# A helical minibinder on the sheet of an ester cyclase

A tryptophan stands out from a sheet of the ester cyclase from Dyadobacter luticola, sharing that surface with valines, isoleucines, arginines and glutamates. A 78-residue minibinder lays its first two helices across this site.

Target sequence: MTPEENKKFMSNFVEEVINKKNINAVDELAAEDFLEHLPFPGQGPGREGLKFAINSMLTGFPDMHWTVDEQVAEGDTVVTRFSWTGTHDGDFMGIPPTNKKVETWGVVIDVVRDGLFAESRIIMDTMGLLQQLGVMG

Starting binder: MSEDDRKAGLLAELFREAVVLSEAGLLSEEEIENYFRVLAIILRNMDPDTREIMLDFMERKYPGFRDFVRRLREEVKR

All structures and effects described here come from prediction, and none has been confirmed by experiment. Each mutant is made from and compared with the template, meaning the best design so far. Residues belong to the binder unless assigned to the target.

## The two helices and their footing

Helix 1 runs from R6, paired with target E70, to L14 and E17 against target W105. Helix 2 runs from E30, paired with target R121, across the hydrophobic strands to R44, paired with target E74.

L14Y+N34S+I41L is predicted to weaken binding sharply. In the template, L14 rests on target W105 and V107, N34 on target R121 and I123, and I41 on target V79. The swaps disturb both helices at once, and the mutant has no reliable placement from which to assign blame.

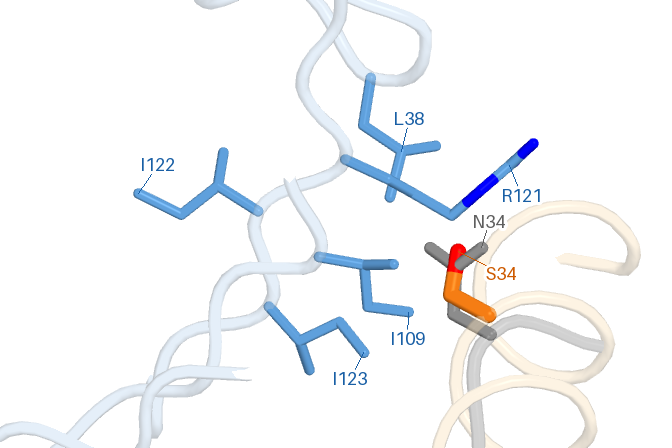
N34S near target L38, I109, R121 and I123, with the old side chain gray, the new one orange and target residues blue. Here and below, any dashes link polar atoms that lie close in one sampled model; the text counts only contacts that most of the models share.

I41M+R44N ranks far lower. At the end of helix 2, a flexible chain replaces the branched one on target V79, and asparagine cannot supply the salt bridge to target E74. Either could matter, but the docking is too uncertain to tell.

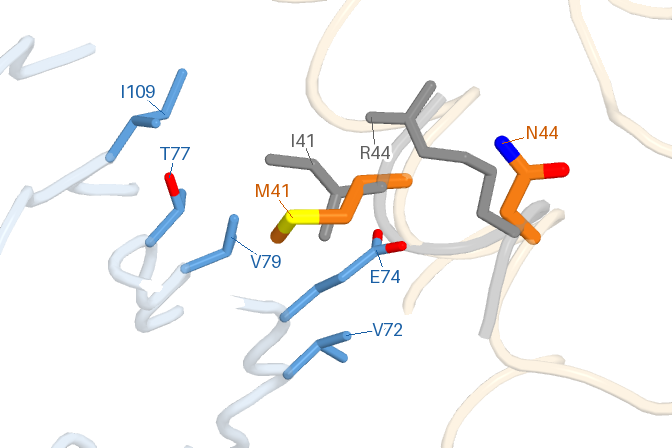
I41M+R44N with target V72, E74, T77 and V79.

I53A+K77R leaves the ranking essentially unchanged, so the template stays. These positions in helices 3 and 4 have no lasting contact with the target before or after. E30 loses its salt bridge to target R121, apparently at little cost.

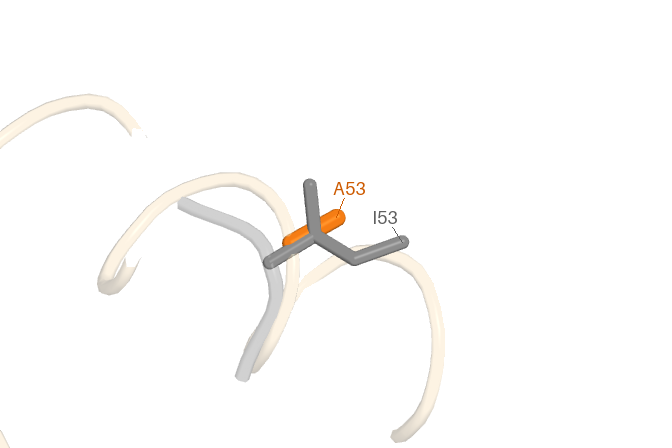
I53A, with no target residue near enough to draw.

With L10H+E30D, predicted binding is much weaker. L10 had lain against target R81, while E30 reached target L38 and R121. Histidine is more polar than leucine and aspartate shorter than glutamate, which may spoil those fits; no dependable pose emerges.

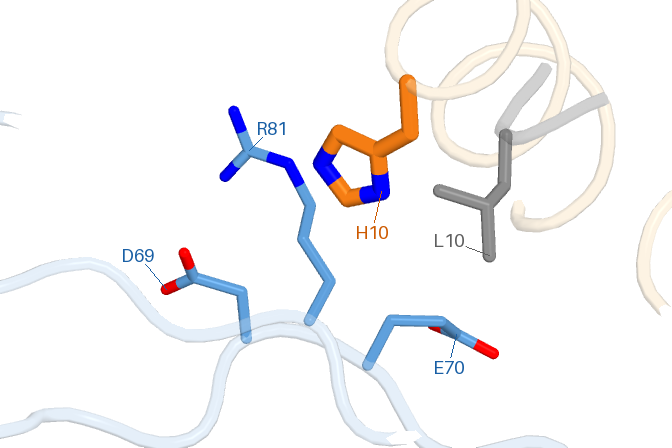
L10H beside target D69, E70 and R81.

E30I+I41E ranks far below the template. It removes the charge facing target R121 and puts a carboxylate where isoleucine covered target V79. Burying charge against valine is probably costly, although the model cannot place this mutant with confidence.

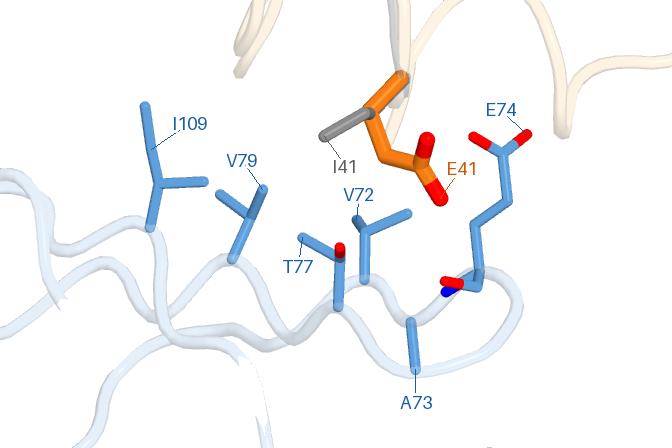
I41E, laid onto the template's pose, among target V72, E74, V79 and I109.

E17P+L26M+R37I is expected to weaken binding greatly. The original residues touch target W105, M127 and R121, respectively, with L26 reaching from the loop between the helices. Proline within helix 1 is a natural suspect because it breaks backbone hydrogen bonding, but there is no trustworthy complex to check.

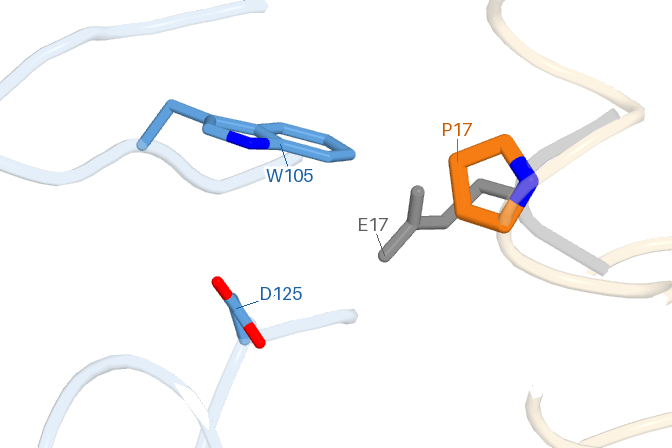
E17P, overlaid on the template's pose, by target W105 and D125.

E17Y+E30D+I41H falls steeply in rank. It brings a bulky ring to target W105, shortens the acid facing target R121 and offers target V79 a polar ring. The binder finds no settled position, leaving the cause unresolved.

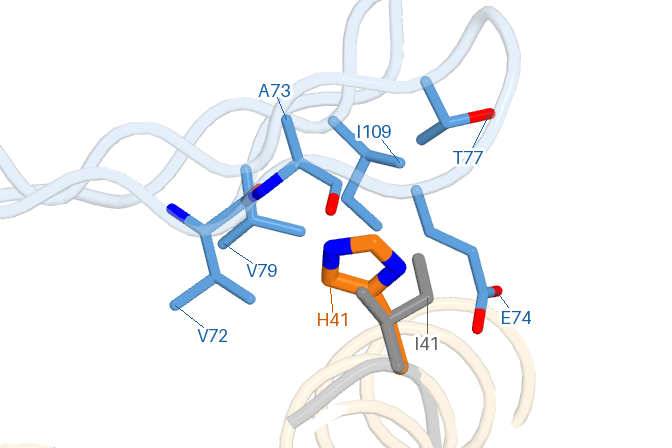
I41H, set on the template's pose, near target V72, E74, T77 and V79.

Y35Q+I41L ranks lower. Glutamine only grazes target I123, where tyrosine had packed, and L41 leaves target V79 for target V72, E74 and T77. The whole binder shifts: L14 and E17 come off target W105, and E3 approaches the like charge of target E70. Changes in helix 2 thus seem able to unseat helix 1.

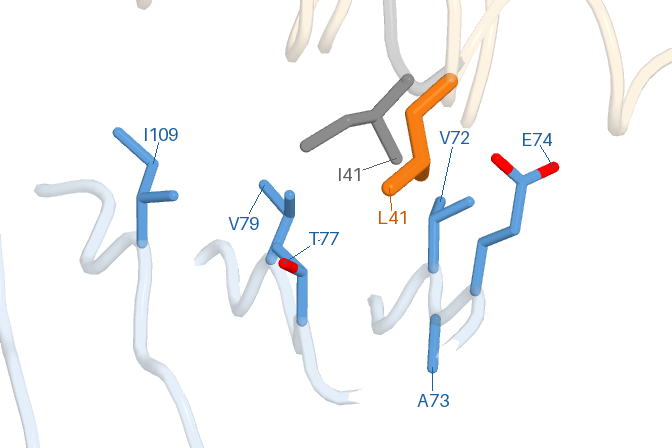
I41L with target V72, E74, T77 and V79.

For E3D+R44Y, the prediction is much weaker binding. E3 only brushes target K7, whereas R44 is salt-bridged to target E74. Losing that pairing is the likelier cause, though the mutant's pose is unreliable.

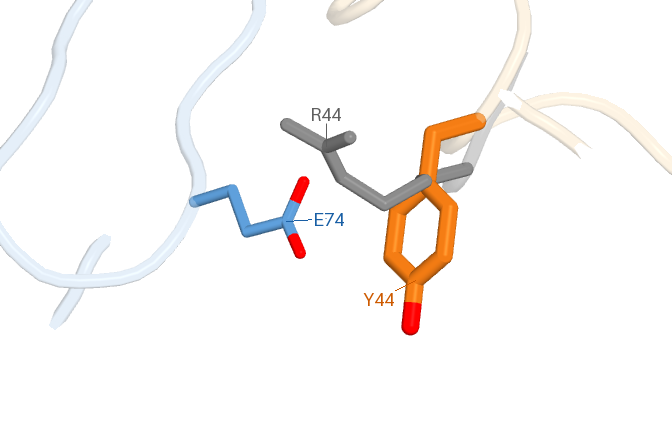
R44Y opposite target E74.

L10R+I41F ranks far lower. Arginine brings positive charge toward target R81, and phenylalanine needs more room over target V79 than isoleucine does. Repulsion and crowding are both plausible, but no convincing docked structure confirms either.

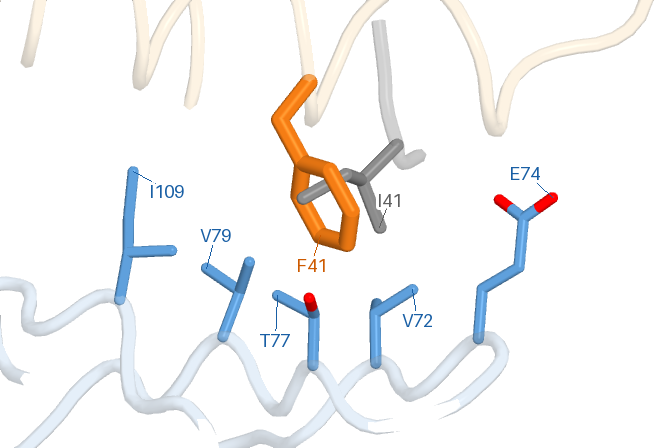
I41F among target V72, T77, V79 and I109.

## The hydrophobic middle and its flanks

Y35H+V38A is predicted to strengthen binding greatly and becomes the template. Both helix 2 side chains shrink: H35 still lies on target I123, and A38 keeps target I109 while giving up target V107. Elsewhere, E13 gains target W105, L14 gains target I123, and N34 hydrogen-bonds to the backbone of target I122. Less bulk may let the helices settle better on the sheet, though neither swap is tested alone.

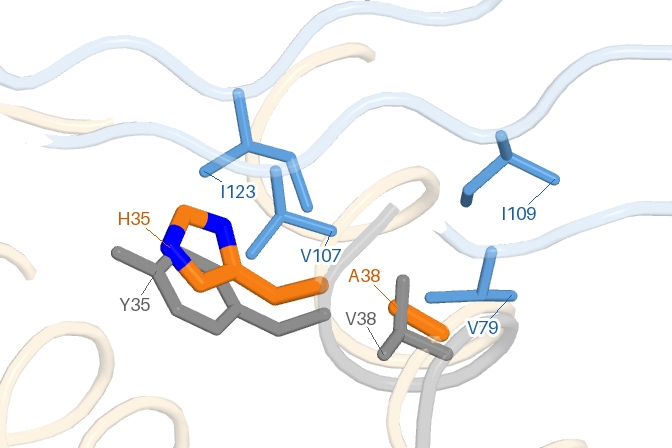
Y35H+V38A over target V79, V107, I109 and I123.

H35L+R37Q ranks far below this new template. Leucine still meets target I123, but Q37 lets go of target R121. L14 loses target W105 and I123, and E17 also leaves target W105. Any relief from separating two arginines is apparently outweighed, perhaps by the loosening of helix 1.

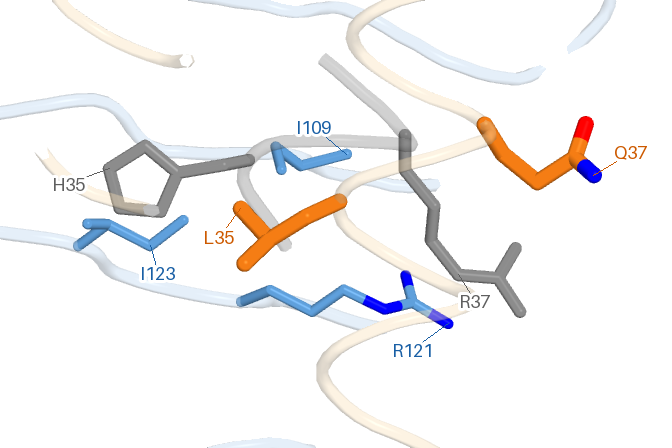
H35L+R37Q with target I109, R121 and I123.

L10N+L21M+R44A weakens predicted binding severely. It makes the residue on target R81 small and polar and deletes the salt bridge to target E74; L21 had only skimmed target M127. Weakening both helices' hold could explain why no clear pose is found.

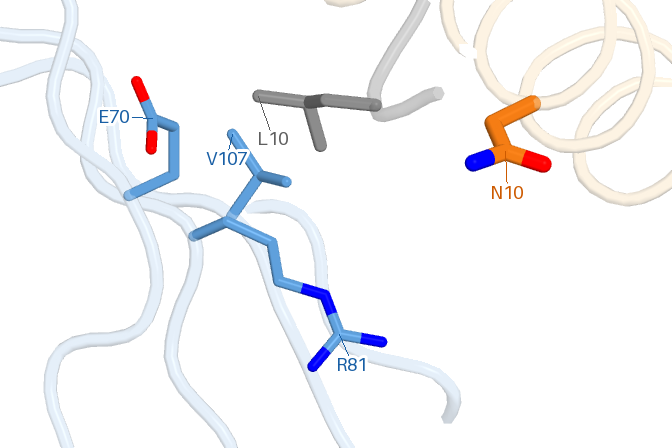
L10N, superposed on the template's pose, near target E70, R81 and V107.

E30P+R44K comes out lower in rank. P30, early in helix 2, touches target L38 but cannot pair with target R121. K44 stays against target E74 without forming the salt bridge, suggesting that arginine's reach or geometry matters as well as its charge.

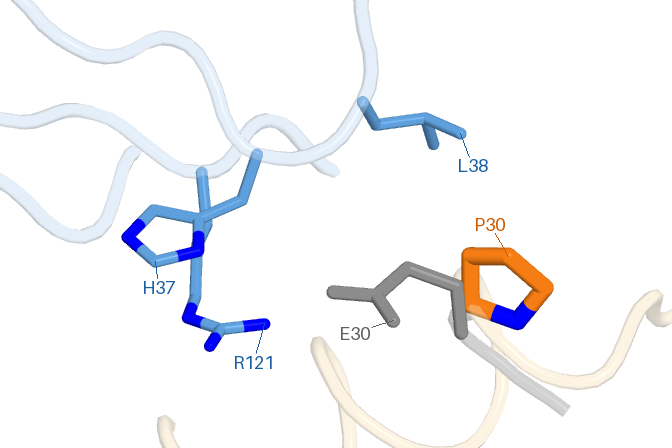
E30P beside target H37, L38 and R121.

E31W+R37Q is predicted to weaken binding by a wide margin. The tryptophan on helix 2 keeps target L38 and adds target I123, while Q37 still touches target R121. These contacts do not explain the drop, although both mutants carrying R37Q fare badly.

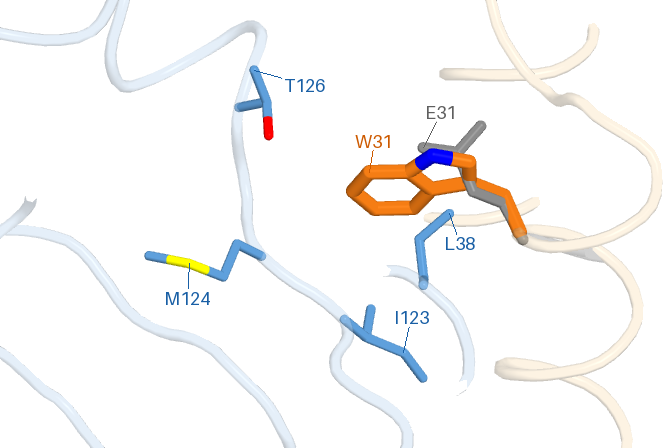
E31W near target L38, I123, M124 and T126.

## The charged rim and the tryptophan

K7Y+R37I ranks higher, and both swaps are carried forward. On helix 1, Y7 keeps target V72 and also lies against target E70. I37 removes a positive charge beside target R121, retains that contact and reaches target I109. Since glutamine also removes the charge, any benefit here may depend on added hydrophobic packing. Y7 could equally be responsible, and R37I did not rescue the earlier mutant containing E17P.

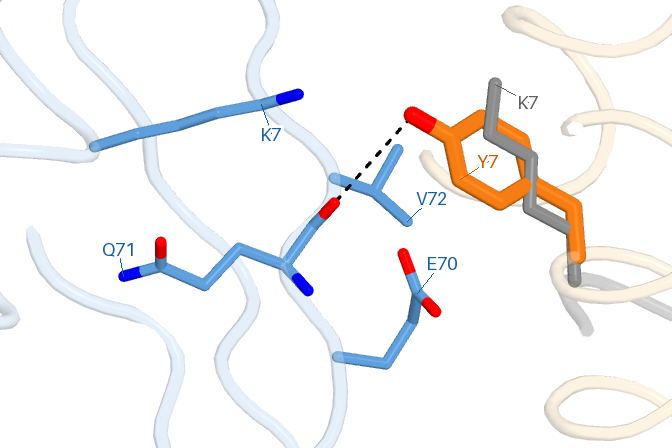
Binder K7Y with target K7, E70, Q71 and V72.

E17Y+A38W is expected to bind far more weakly. E17 had lain on target W105 and A38 on target I109, and the mutant cannot be docked reliably. Tryptophan probably overfills position 38, consistent with the earlier gain when alanine came in.

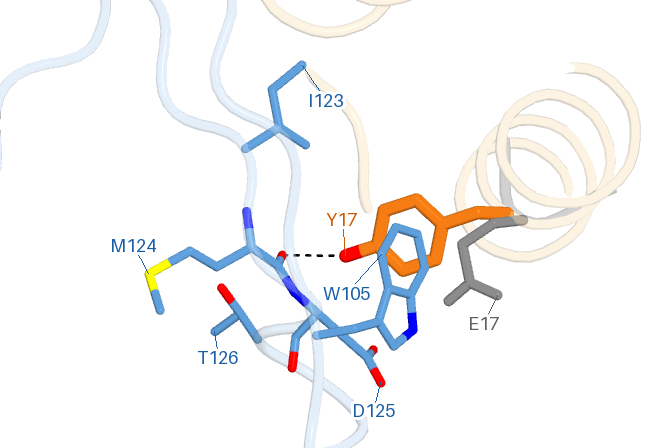
E17Y by target W105, I123 and D125.

E13W+N34I ranks much lower. W13 spreads over target R81, W105 and V107, and I34 adds target L38 and I109. However, the salt bridge to target R81 goes, as do the hydrogen bonds from position 34 to target R121 and the target I122 backbone. R6 also parts from target E70, and L14 from target W105. Extra nonpolar contact seems a poor exchange for these polar pairings.

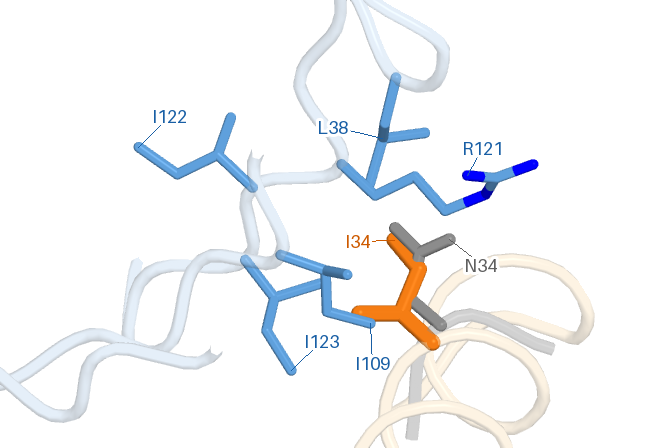
N34I among target L38, I109, R121, I122 and I123.

E17H+L21S+N34D is predicted to strengthen binding and takes over as the template. H17 stays on target W105 and now packs against target D125, where glutamate had set acid beside acid. D34 trades asparagine's hydrogen bonds for a salt bridge to target R121, still touching target I123. S21 gives up a marginal contact with target D125, and L14 leaves target W105. Better charge matching is a reasonable reading, but the swaps cannot be credited separately.

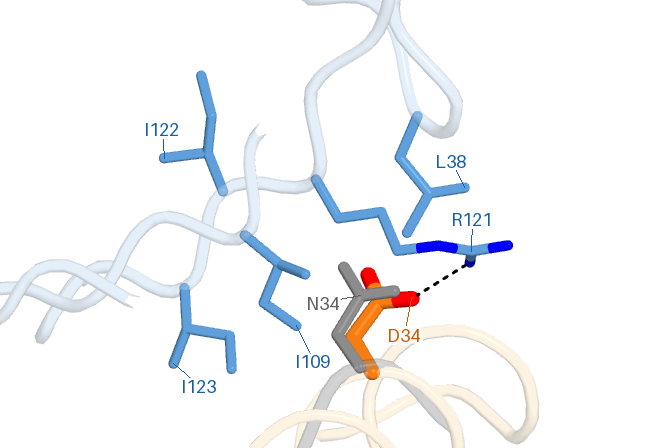
N34D with target L38, I109, R121, I122 and I123.

## The interface as a whole

The best design is the start plus K7Y+E17H+L21S+N34D+Y35H+R37I+V38A. It ranks far higher than the starting binder, and its interface is predicted with confidence.

Final binder: MSEDDRYAGLLAELFRHAVVSSEAGLLSEEEIEDHFIALAIILRNMDPDTREIMLDFMERKYPGFRDFVRRLREEVKR

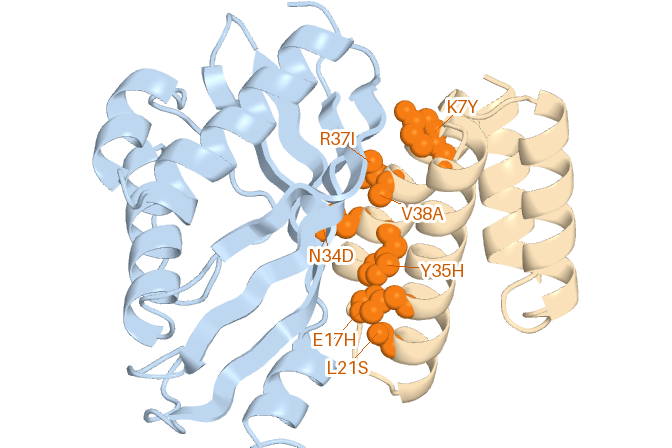
The final complex, with the target pale blue, the binder pale orange and side chains that differ from the start as orange spheres.

The predictions favor complementary charges around the site: R6 for target E70, E13 for target R81, D34 for target R121 and R44 for target E74. They also prefer designs without like-charge neighbours, with histidine at 17 against target W105 and D125, and isoleucine at 37 against target I109 and R121.

Across the sheet, they favor closely fitted side chains: Y7 on target V72, L10 along target R81, L14 and H35 on target I123, a small A38 on target I109, and a branched I41 on target V79. Every mutant that replaces L10, I41 or R44 ranks lower, though always in company with other swaps. With the same caution, the predictions argue against bulk at 38, proline within helix 1, glutamine at 37, and giving up salt bridges or hydrogen bonds simply to add hydrophobic surface.